# Fitting a minibinder to uroporphyrinogen-III synthase

Let's begin with a histidine. It sits on a helix of our target, uroporphyrinogen-III synthase from Roseovarius, offering a ring to pack against and nitrogens for hydrogen bonds. An 81-residue minibinder lies across it. Every structure and binding effect here comes from computation, with nothing measured.

The target sequence: MLPTILIIRPEEAAIRFEQELIARFGADLRILRAPAMRMEFLSPQVKWVSINTLVFTSHVAVQAFAALTDDRAFACYAVGSTTATAARAIGLDPVDCKGDAAELVKVLLAARPQLPALYLRGEHVSEDIAAKLDQSGITVQSAIVYRQHAKRLTSEAKDLLQSANPVIVPLMSARSSRLLFDQANPAAQIYPVAISNKVAATVPEAYSAQLRTALKPNLQAVLDEVAKQIRDVKRLEGL

The starting binder: MPRDFSSYTDEDLAAIAQELKENAELSARSDPEFIGELEAIVAELVKSLKRAGYKSKRLMALFFFFLQLLHEITKGDDLDD

Co-folded model of the target and the binder:
């Protein structure tokens, strides 16, 4: 039995990933799309006239901000170049902190921005900038402006994961990995491909022997490990 | 060649977006020429948005589409932030 590649990325990204799989491995592979998440932009109530400074750590938060208000009279700080480019494109004048969260905090402390400051963020963040700034004497407000919605897997995907068929699953985020394994039958023959060690750490111990992790956190490195999983599954199935 | 997208009709923008999306789907990811093309498109969209006074919702949607595509190709997809 040839392996099935199960794609759980959001629909638009899943379509792009499928096309890359076909381009690289041919049309012979069985591919099933079953998005485990979708992006949702949120509309929190914000008194924009009372805010003097904006802080962004994601270009997605900048996109959400653009939909919430036409006001642009703010000082603006962006963690890095992608976020700064987004802010500039919508008419803000960002300071590009050219770094990570630690550099953003350092720049904000040195700049003494005009308060109140508003940190626009996703529902789930790897690092709470507001808490770090508060510890250093800068109180910022937070607004959650987007989230990733969990979706139940399709009935076809659930049937596949309850079968004895080998299933290769590219995993691009810790949250999508947890959502998959919360819904999978423990007996499912899953061959995970994690984009990073952080994502790999979310994979249950039962699958550690067949887990592969990309050498770099990019799509081509994931596809390289998918190729290895395809070869491994074919060998184990006597193909 | 630089493009001023602010002068394009909605139909022209839709055709350009579809062509570029098809090119992205046909190209190998991490191809330096393709990545450079995306970066140039993003840069031109920033200029076009400025010339349009930041009022074109269509240009803004196109900008965020290509910015997200470039981010996915160059940085990988870590969705926990």
């Amino acid at each position: 039995m040839l392996p099935t590649i199960l794609i759980i990325r959001p629909e638009e990204a899943a379509i792009r990933f499928e096309q890359e799989l076909i381009a690289r491995f041919g049309a012979d592979l069985r591919i099933l799309r079953a998005p485990a998440m979708r992006m949702e932009f949120l509309s929190p109530q914000v008194k924009w006239v009372s805010i003097n400074t904006l802080v962004f750590t994601s270009h997605v938060a900048v996109q959400a901000f653009a939909a919430l208000t036409d006001d642009r009279a703010f000082a603006c700080y962006a963690v890095g170049s992608t976020t700064a480019t987004a802010a500039r494109a919508i008419g803000l004048d960002p300071v590009d902190c050219k770094g990570d969260a630690a550099e953003l905090v350092k720049v904000l402390l040195a700049a003494r921005p005009q308060l109140p400051a508003l940190y626009l963020r996703g529902e789930h963040v790897s690092e709470d900038i507001a808490a770090k700034l508060d510890q250093s004497g800068i109180t910022v407000q937070s607004a959650i402006v987007y989230r990733q919605h969990a979706k139940r897997l399709t009935s076809e995907a659930k049937d596949l994961l309850q079968s004895a068929n080998p299933v290769i699953v590219p995993l691009m985020s810790a949250r999508s990995s947890r959502l998959l394994f919360d819904q999978a039958n423990p007996a499912a023959q899953i061959y995970p491909v994690a984009i990073s060690n952080k994502v790999a750490a979310t994979v249950p111990e039962a699958y550690s022997a067949q887990l592969r992790t990309a050498l770099k956190p990019n799509l081509q490195a994931v596809l390289d490990e998918v190729a290895k999983q395809i070869r491994d599954v074919k060998r184990l199935e006597g193909l | 060649m630089p493009r001023d997208f602010s002068s394009y009709t909605d139909e022209d923008l839709a055709a350009i977006a579809q062509e570029l999306k098809e090119n992205a789907e046909l190209s190998a990811r991490s191809d330096p020429e393709f990545i450079g093309e995306l970066e140039a498109i993003v840069a031109e969209l920033v200029k076009s948005l400025k010339r349009a006074g930041y009022k074109s919702k269509r240009l803004m949607a196109l900008f965020f589409f290509f910015l997200q595509l470039l981010h996915e190709i160059t940085k990988g997809d870590d969705l926990d932030d």

That histidine is the target's H59. The binder's third helix covers it and a neighboring nonpolar patch, including target A86, A89 and I90, while its acidic tail reaches target R9 and K198. We mutate only the binder, comparing each candidate with the running best.

## F64M/H71L

Binder F64 packs against target V62, Q63, A86 and I90, and binder H71 lies against target H59. With methionine and leucine in their places, the modelled interface deteriorates sharply. No reliable binding arrangement emerges. Both rings may supply a shape the replacements lack, but this pair cannot tell us which matters.

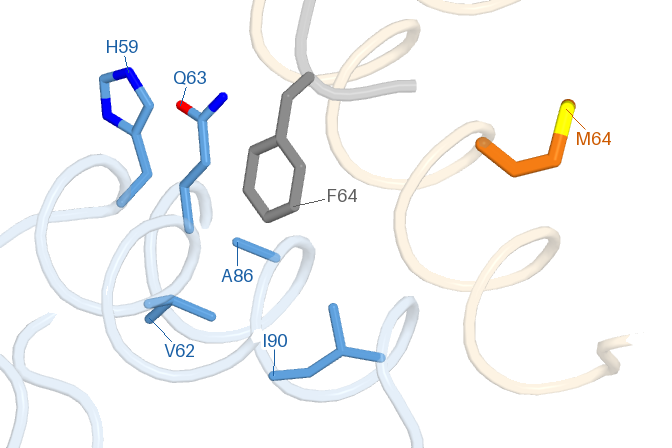
F64M overlaid on the earlier pose near target H59, V62, Q63, A86 and I90, with the old side chain gray, the new one orange and target residues blue. Here and below, any dashes link polar atoms that lie close in one sampled model; only those that persist from model to model count as bonds in the text.

## A24N/L79I

In the binder's first helix, A24 grazes target E20; in its tail, L79 rests on target S173. This candidate is a better predicted binder and becomes the running best. N24 packs against target Q19, I79 has no consistent partner, and binder R29 loses its salt bridge to target E20. Asparagine's longer reach may help, though neither mutation is isolated.

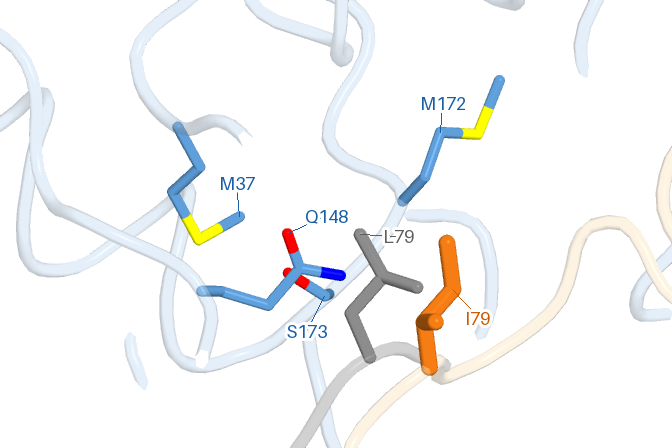
L79I beside target M37, Q148, M172 and S173.

## I73L

Next we try leucine for I73, a third-helix residue that only brushes target L219. The modelled interface holds level, so we keep isoleucine. L73 finds no lasting contact, and binder L69 comes away from target R16. This side chain probably contributes little directly.

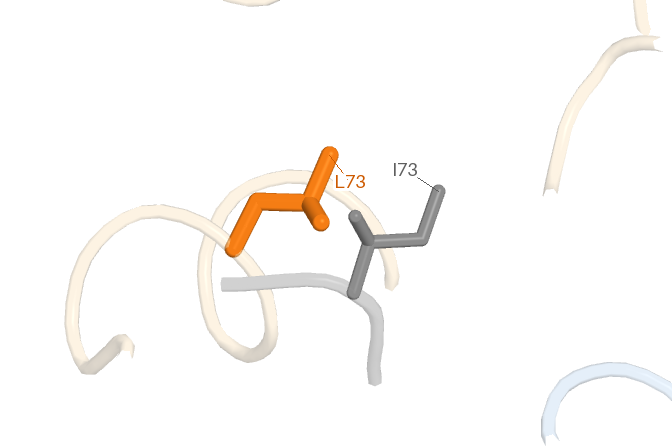
I73L, with no target residue near enough to draw.

## L49F/I73A

L49, on the binder's second helix, packs on target A89. We enlarge it while trimming I73, with its faint touch on target L219. The result is a far poorer predicted binder, without a trustworthy placement. Phenylalanine may crowd the patch, or alanine may weaken the binder's own packing.

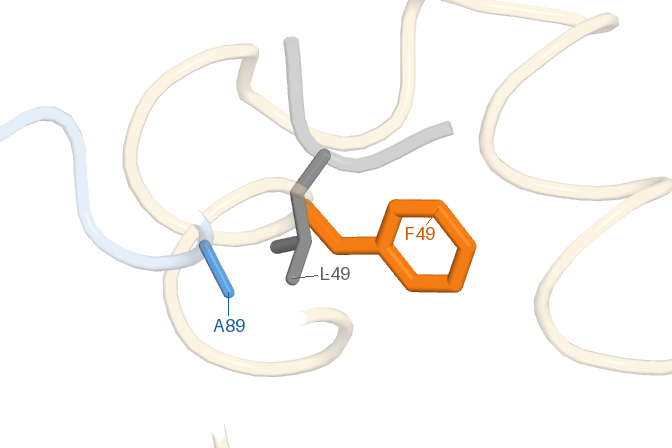
L49F overlaid on the earlier pose, next to target A89.

## F64L

Now we change only F64, the ring against target V62, Q63, A86 and I90. The modelled interface deteriorates severely, leaving no dependable pose. Leucine is hydrophobic too, so the likely requirement is phenylalanine's broad, flat shape. That would also fit the earlier methionine result.

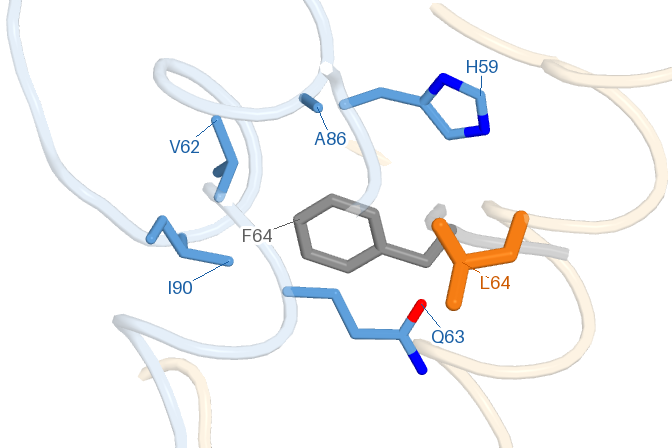
F64L among target H59, V62, Q63, A86 and I90.

## F63H

What about its neighbor? Binder F63 covers target T85, A86 and A89. Histidine here makes a much poorer predicted binder. H63 retains only target A89, although binder L67 picks up target T85. A smaller, polar ring probably suits this methyl-rich surface badly.

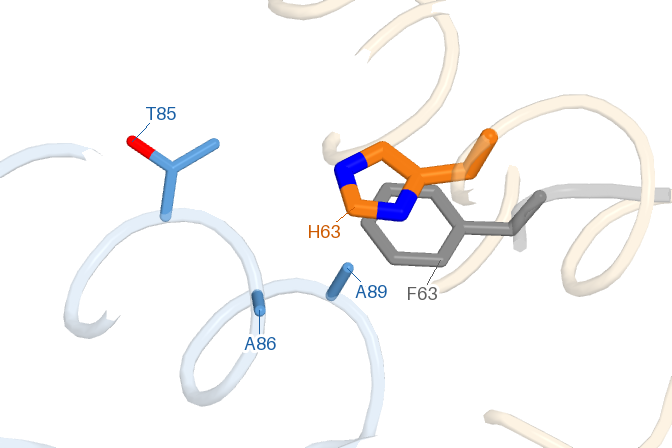
F63H facing target T85, A86 and A89.

## F64M/E72R

Here methionine replaces F64 on the nonpolar patch, and arginine replaces binder E72, which forms a salt bridge with target R16. Again the modelled interface deteriorates greatly, and the binder's position is uncertain. Facing arginine with arginine could cause repulsion, but losing F64 might explain everything.

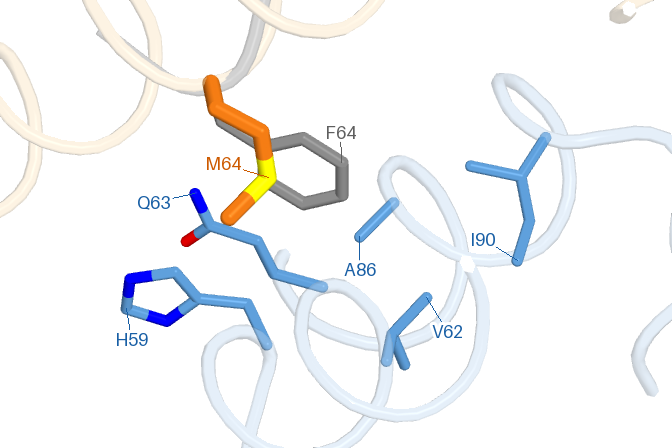
F64M overlaid on the earlier pose amid target H59, V62, Q63, A86 and I90.

## V46E

Binder V46, on the second helix, sits against target A89. With glutamate, the modelled interface improves, and we carry V46E forward alongside A24N/L79I.

E46 keeps that packing and adds a salt bridge to target R88. Glutamate likely suits the patch's edge because its methylenes cover the alanine while its charge reaches the arginine. Farther away, binder S30 gains a hydrogen bond to target E20, and binder I73 and D77 form backbone hydrogen bonds with target L219 and M172, respectively.

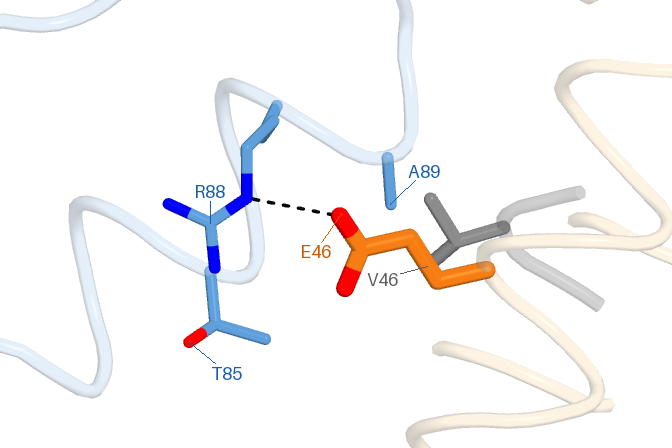
V46E alongside target T85, R88 and A89.

## K75H

Late in the third helix, binder K75 skims target I195 and P217. Histidine gives neither a better nor a poorer predicted binder, so lysine stays. H75 makes the same glancing contacts, apparently too light for the swap to matter.

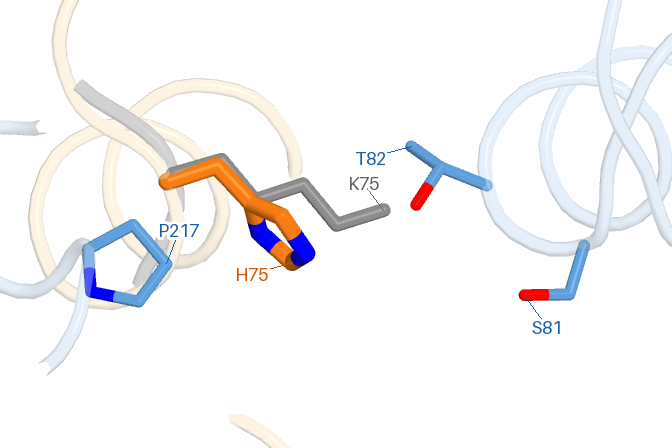
K75H near target S81, T82 and P217.

## L49I/Q68D

Binder L49 contacts target A89, and binder Q68 hydrogen-bonds to target H59. When we substitute isoleucine and aspartate, the modelled interface deteriorates, and we set the pair aside.

Both replacements keep those contacts, yet the pose shifts. Binder A28 leaves target Q19, and binder S30 loses target E20 and L219. Altered branching or shorter reach might displace the binder, but the local contacts don't say which.

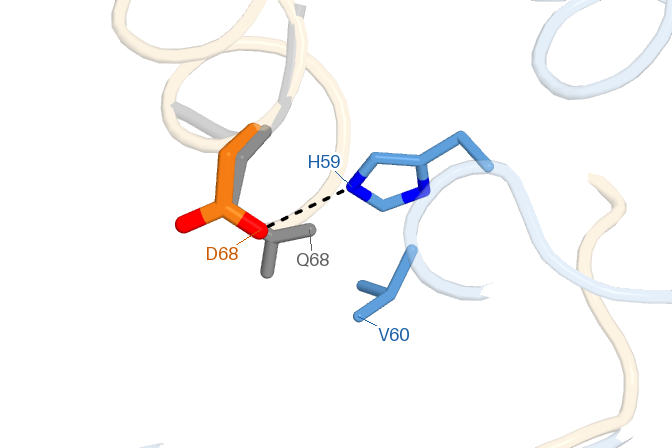
Q68D by target H59 and V60, with the old binder overlaid on the new pose.

## N24A/Q68D/K75H

In the running best, N24 lightly touches target Q19, Q68 bonds to target H59, and K75 grazes target I195 and P217. Changing them together yields a better predicted binder, our new running best.

A24 brushes target R16, while D68 and H75 keep their predecessors' partners. Binder A28 gains a backbone hydrogen bond to target Q19, and binder E72 packs on target A13. Perhaps the binder seats more closely, though no single mutation earns the credit. Since aspartate is tolerated here, L49I becomes the likelier suspect in the previous candidate.

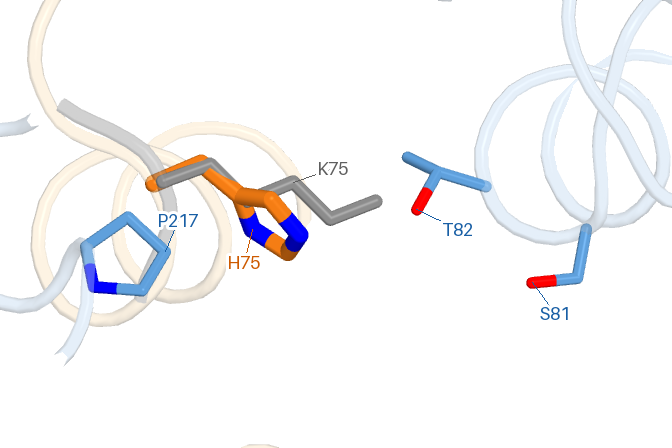
K75H in this combination, near target S81, T82 and P217.

## D80M

Back in the tail, binder D80 now hydrogen-bonds to target Y146. Methionine leaves the modelled interface about as good as before, and we retain aspartate. M80 packs on target V125, while binder D78 loses its salt bridge to target K198. The new packing may offset the polar losses.

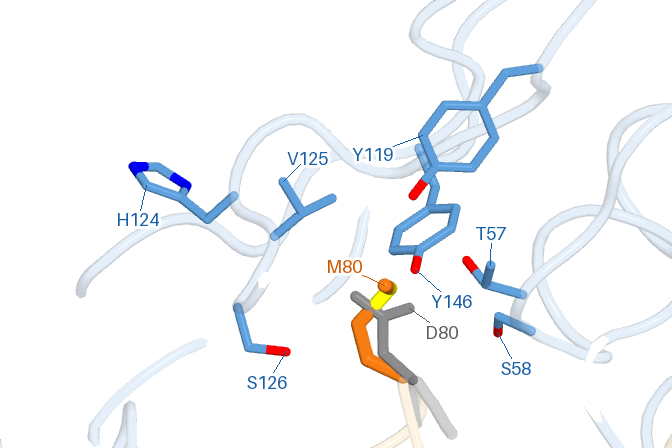
D80M amid target H124, V125, S126 and Y146.

## D68N/D78E

Binder D68 bonds to target H59. Binder D78 packs on target S173, hydrogen-bonds to the backbone of target A174 and pairs with target K198. The candidate is a comparable predicted binder, so the running best stands.

N68 bonds to target H59 and Q63; E78 keeps target A174 and K198 but loses S173. Binder I79 also reaches target Q148. Preserving the main polar partners may be sufficient.

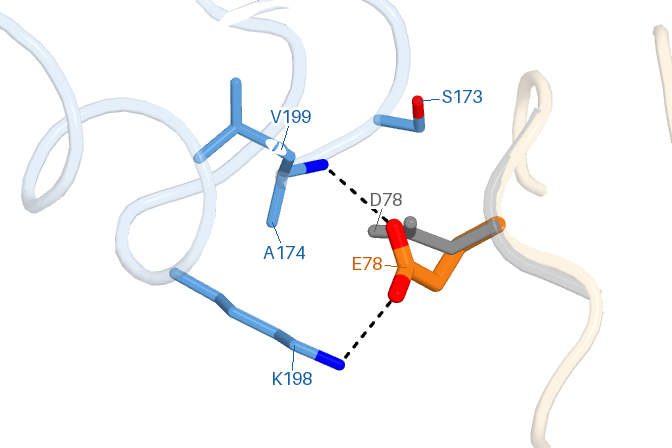
D78E with target S173, A174, K198 and V199.

## F34Y/H75R

F34, in the binder's second helix, has no regular target contact, and binder H75 just reaches target I195 and P217. With tyrosine and arginine, the modelled interface deteriorates markedly.

Y34 still has no partner. R75 hydrogen-bonds to the backbone of target M172 but approaches the positive charge of target R9. The pose moves: binder A28 loses target R16 and Q19, while binder R29 regains target E20. Arginine's long reach may bring repulsion that lysine and histidine avoid, although tyrosine could also disturb the fold.

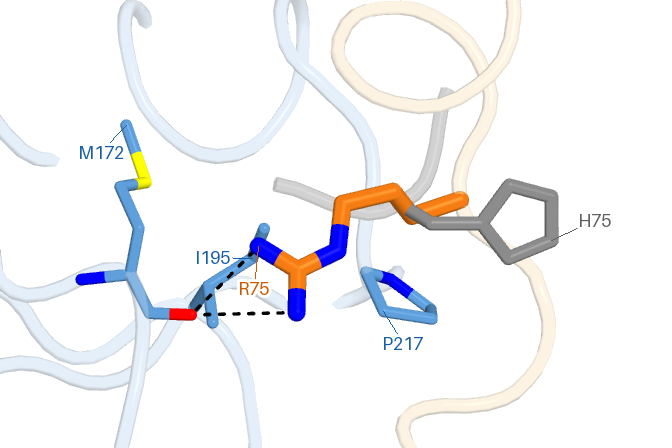
H75R beside target M172, I195 and P217.

## A24L

We enlarge binder A24, which has only a glancing contact with target R16. The modelled interface is essentially unchanged, and alanine stays. L24 merely brushes target R16 and Q19, while binder I79 gains target Q148. The extra bulk seems to find little to fill.

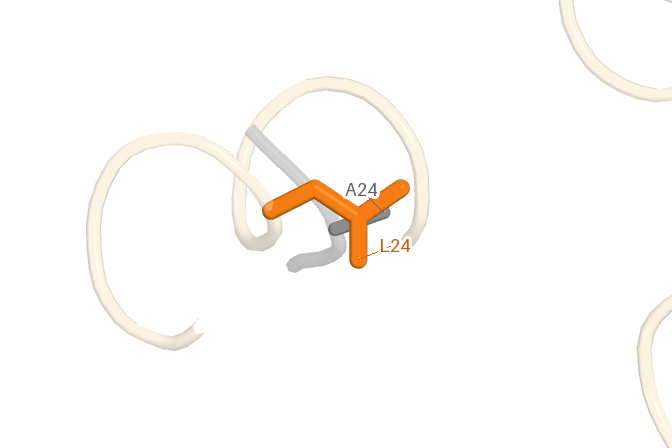
A24L, with no target residue within drawing range.

## What this target wants

The overall best comes from the N24A/Q68D/K75H candidate. It differs from the start by V46E/Q68D/K75H/L79I, with position 24 back at alanine. It is a far better predicted binder, with a confidently modelled interface.

The final sequence: MPRDFSSYTDEDLAAIAQELKENAELSARSDPEFIGELEAIVAELEKSLKRAGYKSKRLMALFFFFLDLLHEITHGDDIDD

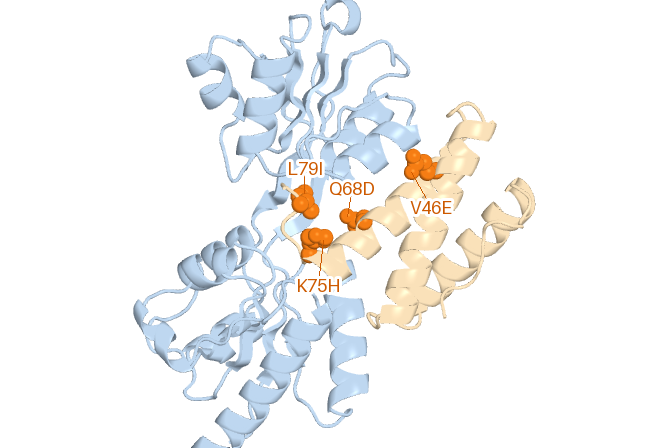
The final complex, with the target pale blue, the binder pale orange and side chains that differ from the start as orange spheres.

The predictions favor a hydrophobic center with phenylalanines at binder positions 63 and 64, covering the target surface around A86, A89 and I90. Binder L49, Y54, M60 and L67 complete that packing. At target H59, they favor a hydrogen-bonding side chain at binder position 68, amide or acid, with binder H71 alongside.

Around the center, the models favor acids facing the target's positive charges: binder E46 with R88, E72 with R16, D77 with R9, and D78 with K198. Only the first is supported by an isolated mutation. Binder positions 24, 73 and 80 tolerate the single substitutions tried.

Above all, the predictions argue against leucine at binder position 64 and histidine at 63. With less certainty, because these mutations came in pairs, they discourage methionine at 64, reshaping L49, and placing arginine at binder positions 72 or 75, where the target already has arginines of its own.